# Designing a minibinder against a UpxY antiterminator

The target was a UpxY family transcription antiterminator from Mucilaginibacter.

Target sequence: MELKWYAVYTRSRWEKKVVDHLNKANLENYCPLNKVLKDWSDRKKLVEEPLFRSYVFVRVSEKQMNAVRLVYGVVNFVYWLGKPAVISDKEIEIIKQFLVEYNNVKLEKAVIRIKDNIKIIKGPFKDMEGNVISLNKKKIKVLIPSLQYILTAEIEKDDVTVLERPNISNQ

Starting binder: SRRKVLRFQLKVLDKIEEKGITSFFDQQDIFMEYLEKLDDGGELDLEELKEMFNLYNELAEKYGGDPKAKKKFIRKMLQ

Co-folded model of the target and the binder:
């Protein structure tokens, strides 16, 4: 059976505990952690918190899905249109790379309208950086179509190597 | 408890109907937002969260995006 990334809803604030339990069960998983600058009494501190609150991703076969459901703190898989939501390996890697490179990431809902026959924002050609939808001097935005989210971060002055203009084309 | 889950599910369906939401994705967004708030507030234990999620999915499969049909079903279960 093929391994795929699925989204799992966990009990609120249990994301890290569920990750620990998934690891003990030898189930590959990923909880994206956002580094957020928080006010401390006399200074600011970077704190890691789940980017997608109450969500953990698991990379499992269909045969393993029941084992995931039995993990303490897991509520169920997230379903879209009657089927478990599948996230591509590429999308997971983009999230990982984005969170390594950027802090204080913001989520924005992508506009998806099935009623209007508008499903996702289309990326550029293959061989292009299709998931980057906006890049300027101060901000980068990356689309994650399977999650219907746009990840947004501010670019630090010292991160000049990411300021190249992407070639974005419609399909 | 089962009755608590049924009552919370009715409240979600009332909200969907009040907003005139017909899109499958928009209805699911409202449900997930409401579920997250109940979860965050400690209103549901883990088994009740599973029941909320499972009931929502079963009703969506049986009745699609018809909140009135779903509410009618739940009210029969509460009798």

All structures and binding changes below were predicted by a model, not measured.

## Trial 1: Position 53

The first mutation was F to V at position 53, in the binder's third helix, where the ring lay against target Y9, V75, N76 and F77. It was predicted to weaken binding, so the starting design remained the template. Valine reached only target V75, suggesting it was too small to span this patch.

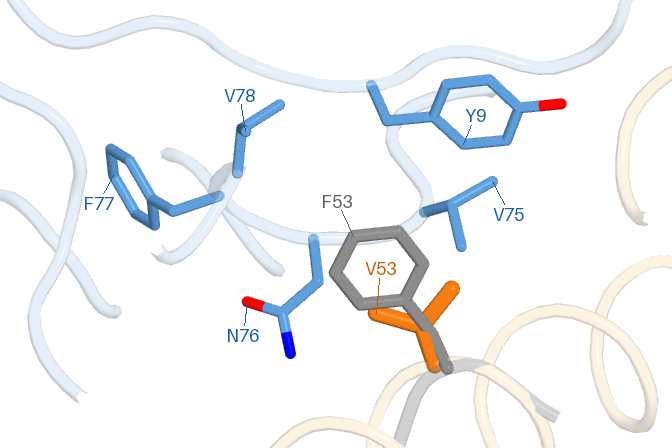
F to V at position 53, with the old side chain gray, the new one orange, and target Y9, V75, N76 and F77 blue. Dashes in these pictures mark polar contacts in a single prediction; the discussion ignores those that don't recur across predictions.

## Trial 2: Positions 28, 50 and 53

This trial combined Q to M at position 28, K to S at position 50 and F to W at position 53. Binder Q28, in helix 2, hydrogen-bonded to the target's Y79 backbone, while K50 and F53 both touched target V75. The variant was a far poorer predicted binder and could not be placed reliably. A lost hydrogen bond or an oversized ring may have contributed, but neither was tested alone.

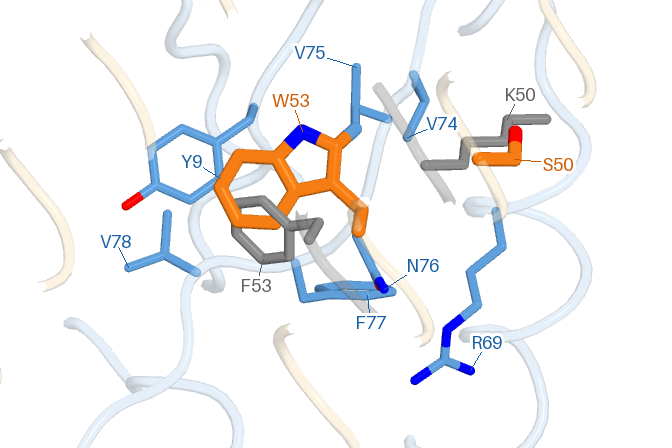
F to W at position 53 and K to S at position 50, near target Y9, V75 and N76.

## Trial 3: Position 57

N to I at position 57 replaced a helix 3 residue that only grazed target Y79. The mutation was computed to be favorable and entered the template. Isoleucine packed against Y79, probably suiting the aromatic ring better than a polar amide did. Binder E36 also gained contact with target S12, and binder L49 with target R11.

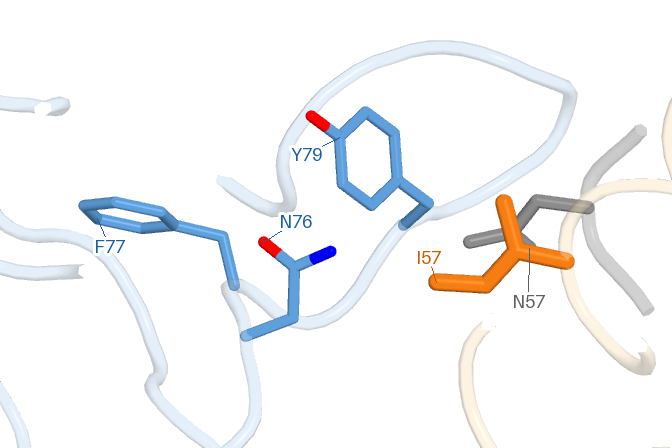
N to I at position 57, beside target N76, F77 and Y79.

## Trial 4: Positions 24 and 49

F to M at position 24 accompanied L to F at position 49. In helix 2, F24 rested on target L81; in helix 3, L49 met target R11 and V75. Predicted binding weakened sharply, and no dependable complex emerged. Removing one ring or crowding in the other could have been responsible.

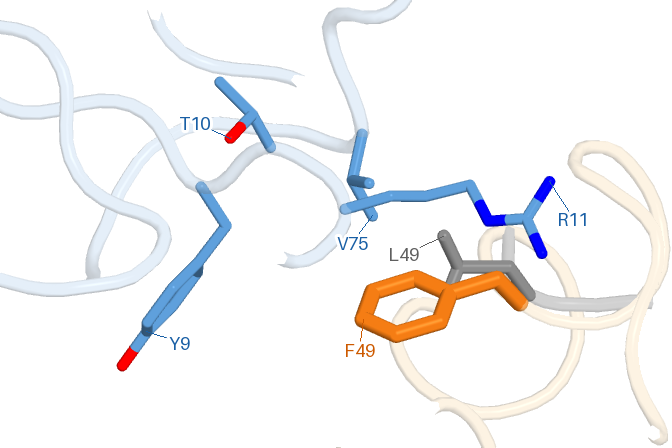
L to F at position 49, near target Y9, R11 and V75.

## Trial 5: Positions 46 and 50

Helix 3 received L to D at position 46 and K to S at position 50, where the old residues touched target Y72 and V75, respectively. The pair was computed to be highly unfavorable, leaving the binder's placement uncertain. Short polar side chains may have sacrificed packing, although the two effects could not be separated.

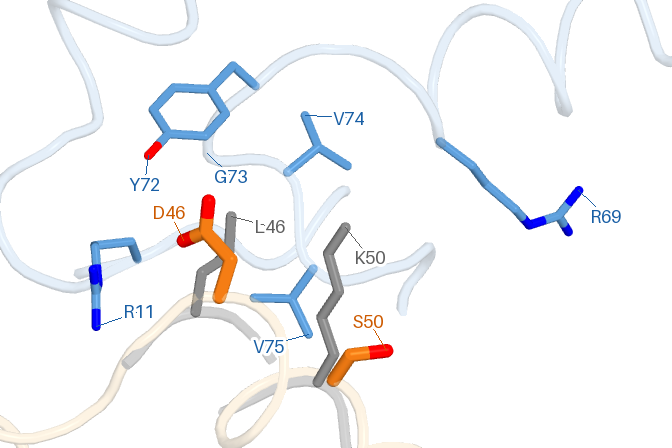
L to D at position 46 and K to S at position 50, overlaid on the template's pose near target Y72 and V75.

## Trial 6: Position 41

G to A at position 41 added a methyl group at a helix 2 site without lasting target contact. Predicted binding was essentially unchanged, and the template kept glycine. Alanine did not engage the target either, which probably explained the neutral result despite contact shifts elsewhere.

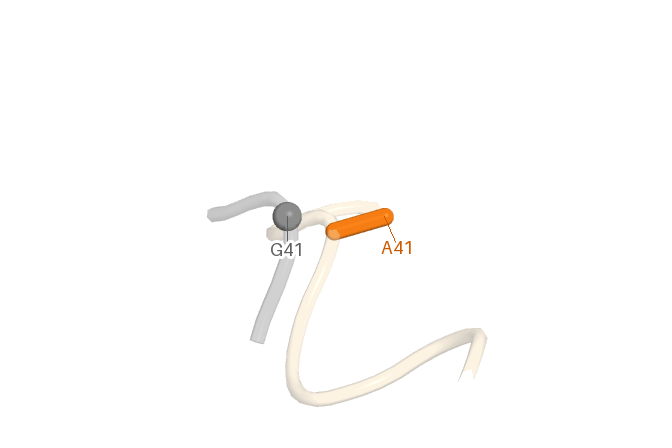
G to A at position 41, with no target residue near enough to draw.

## Trial 7: Position 49

L to N at position 49 altered the side chain lying against target R11 and V75. This mutation alone was predicted to weaken binding greatly. Asparagine merely brushed target Y9, R11 and V75. The site likely needed leucine's nonpolar surface to cover the valine and the hydrocarbon portion of the arginine.

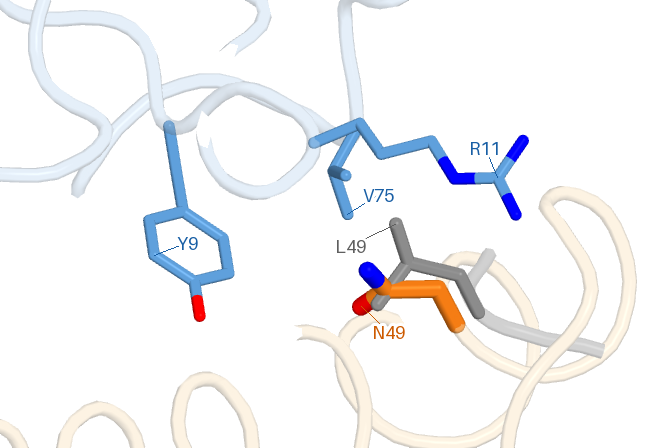
L to N at position 49, with target Y9, R11 and V75.

## Trial 8: Positions 34, 54 and 75

The mutations were Y to F at position 34, N to P at position 54 and R to K at position 75. Of these binder residues, only N54 consistently engaged the target, hydrogen-bonding to its N76. The result was a much poorer predicted binder with no trustworthy placement. Proline was the likeliest cause, since it lacks the side-chain amide and could distort helix 3, but it was not isolated.

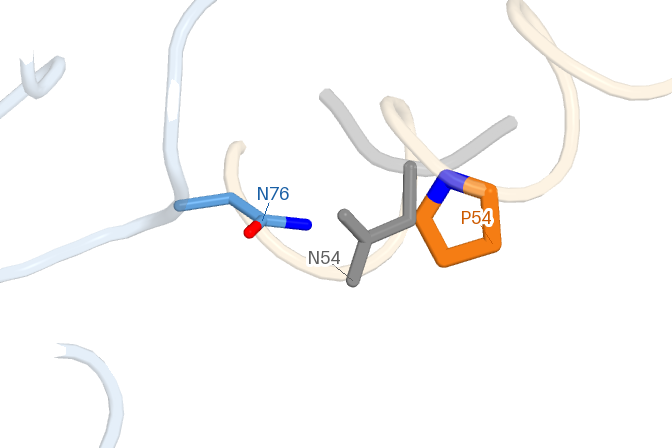
N to P at position 54, overlaid on the template's pose beside target N76.

## Trial 9: Positions 36 and 64

E to H at position 36 came with G to K at position 64. In helix 2, E36 formed a salt bridge with target R53 and hydrogen bonds to target S12 and, through its own backbone, Y9. Binder G64 lay in a loop without persistent target contact.

The pair was predicted to strengthen binding, and both joined the template. Histidine packed against target S12 and hydrogen-bonded to the T10 backbone, while binder K64 remained unengaged. Binder F24 shifted from target L81 to Y79 and W80. Histidine's fit against this polar stretch was a plausible reason, though a contribution from lysine could not be excluded.

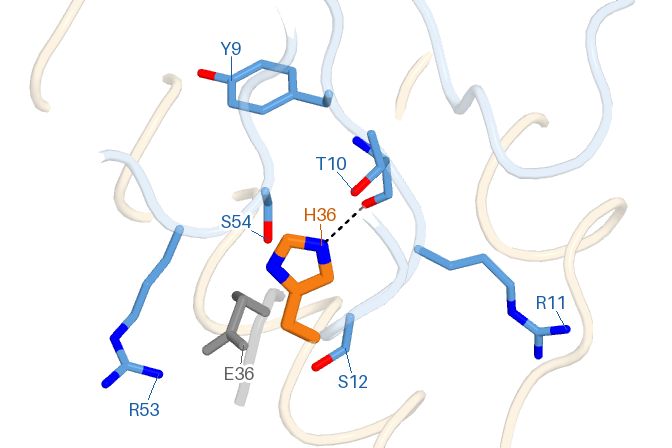
E to H at position 36, among target Y9, T10, S12 and R53.

## Trial 10: Positions 29, 40 and 46

Next came D to V at position 29, D to T at position 40 and L to T at position 46. Binder D29 paired with target K109 and hydrogen-bonded to Y9, Y55 and Y149. Binder D40 bonded to target S12 and R13, while L46 leaned on target R11, Y72 and G73.

Together they were computed to be strongly unfavorable. Binder V29 and T40 scarcely reached the target, although T46 hydrogen-bonded to target R11. Losing two carboxylates that complemented positive charges probably outweighed that bond.

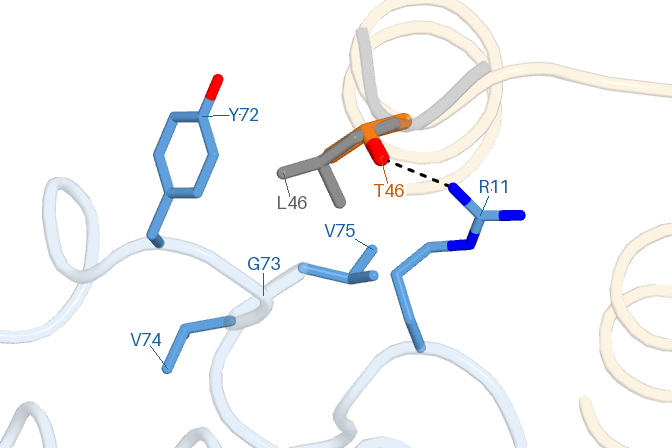
L to T at position 46, near target R11, Y72 and G73.

## Trial 11: Positions 39, 46 and 55

This trial made D to E at position 39, L to E at position 46 and L to Y at position 55. Binder D39 formed a salt bridge with target R11 and a hydrogen bond to the S12 backbone. Binder L46 touched target R11, Y72 and G73, whereas L55 had no regular target partner.

The variant was a better predicted binder and became the template. Both glutamates packed against target R11 and formed salt bridges with it. E39 retained the bond to target S12, E46 added one to the target's G73 backbone, and Y55 stayed unengaged. Glutamate's combination of reach and charge may have offered what aspartate and threonine at position 46 did not, but none of the three was tested alone.

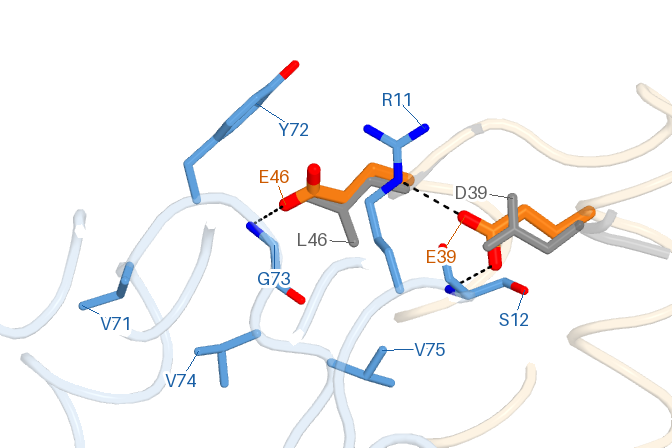
L to E at position 46 and D to E at position 39, around target R11, S12 and G73.

## Trial 12: Position 72

K to A at position 72 removed a charge from a helix 4 site lacking stable target contact. The computed effect was about neutral, and the template stayed. Alanine likewise found no partner, consistent with a position outside the interface.

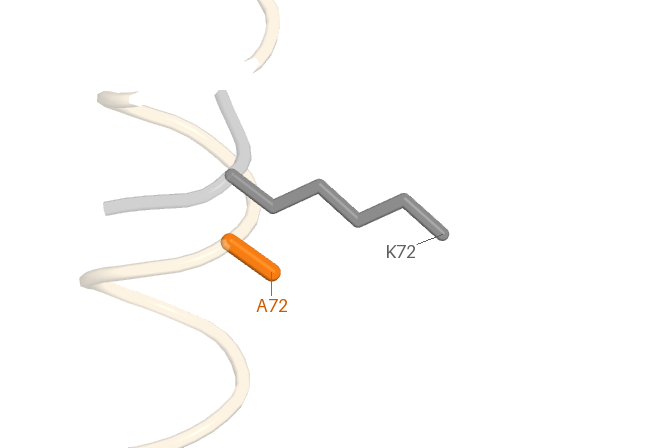
K to A at position 72, with no target residue within drawing range.

## Trial 13: Positions 24, 49 and 75

F to I at position 24 was combined with L to M at position 49 and R to E at position 75. Binder F24 contacted target Y79 and W80, L49 contacted target R11 and V75, and R75 had no sustained contact. The set was predicted to weaken binding. Isoleucine only skimmed target W80 and L81, and methionine kept target V75 but lost R11. Reduced packing at either site could have explained the decline.

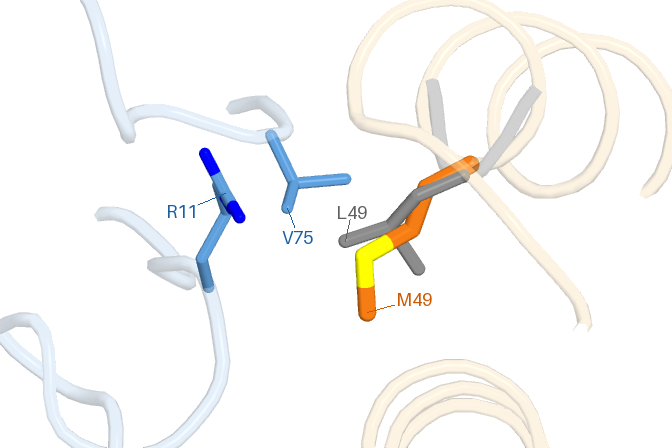
L to M at position 49, beside target R11 and V75.

## Trial 14: Positions 23, 39 and 40

The binder received S to L at position 23, E to L at position 39 and D to E at position 40. Its loop residue S23 grazed target Q148, while E39 and D40 paired with target R11 and R13, respectively, and both bonded to S12. Predicted binding fell steeply, with no reliable arrangement of the complex. Leucine could not preserve the R11 salt bridge, one possible cause among the three mutations.

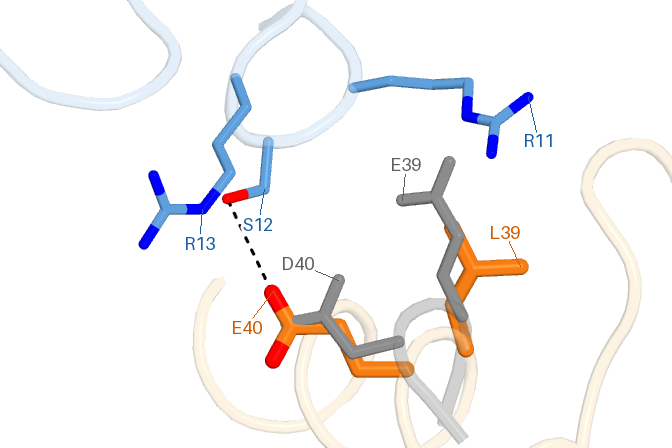
E to L at position 39 and D to E at position 40, near target R11, S12 and R13.

## Trial 15: Positions 13 and 24

L to I at position 13, a helix 1 site outside the interface, accompanied F to I at position 24, whose ring met target Y79 and W80. This pairing was computed to be unfavorable. Binder I24 settled against target L81 instead. As in trial 13, losing aromatic packing was a likely cause, though an indirect effect of the other mutation remained possible.

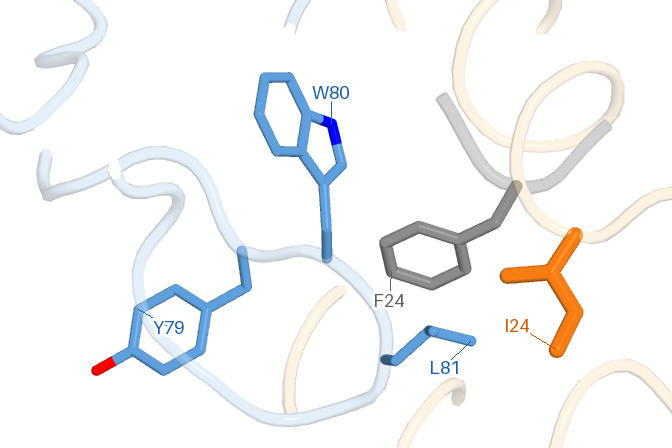
F to I at position 24, with target Y79, W80 and L81.

## Trial 16: Positions 25 and 28

Helix 2 received F to L at position 25 and Q to W at position 28. F25 nestled among target V78, W80, A85, L147 and Q148; Q28 touched target Y9, V78 and Y79 and bonded to the Y79 backbone. The variant was a poorer predicted binder and was not kept. Leucine retained only target W80 and Q148, while tryptophan touched V78 and hydrogen-bonded to target Y55. That new bond apparently did not compensate for the lost packing and backbone bond.

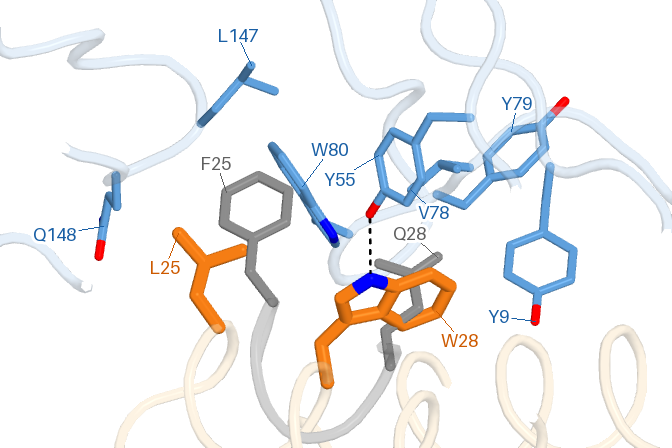
F to L at position 25 and Q to W at position 28, near target Y55, V78, Y79 and W80.

## The resulting design

The best design came from trial 11 and was a far better predicted binder than the start. It carried I57 from trial 3, H36 and K64 from trial 9, and E39, E46 and Y55 from trial 11.

Final binder: SRRKVLRFQLKVLDKIEEKGITSFFDQQDIFMEYLHKLEDGGELDEEELKEMFNYYIELAEKYKGDPKAKKKFIRKMLQ

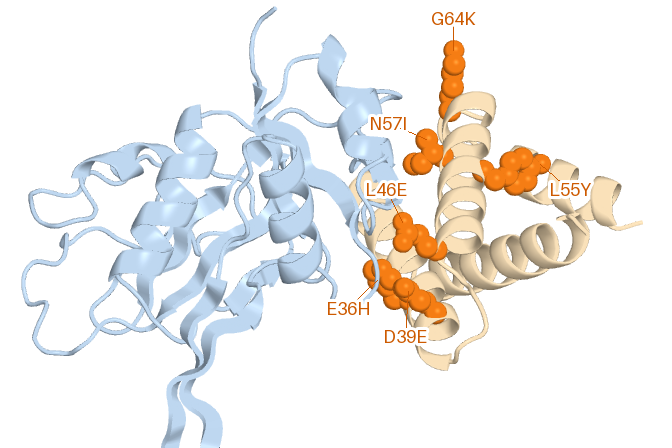
The final complex, with the target pale blue, the binder pale orange and side chains differing from the start as orange spheres.

## What the target wanted

The predictions favored nonpolar packing from binder helices 2 and 3: phenylalanines at positions 24 and 25 around target W80, leucine at 49 against target R11 and V75, phenylalanine at 53 across target Y9, V75 and N76, and isoleucine at 57 on target Y79. Single mutations supported the choices at 49, 53 and 57; other preferences were inferred from combined mutations.

They also favored acidic residues facing the target's positive charges, with binder D26 and D29 at K109, E39 and E46 at R11, and D40 at R13. Binder Q28, H36 and N54 supplied hydrogen bonds, and K50 lent its long side chain to target V75.

The predictions argued against shrinking the interface rings, putting a polar residue at position 49 or removing the paired acids. More tentatively, they disfavored bulkier residues at 49 and 53, serine at 50 and proline within helix 3.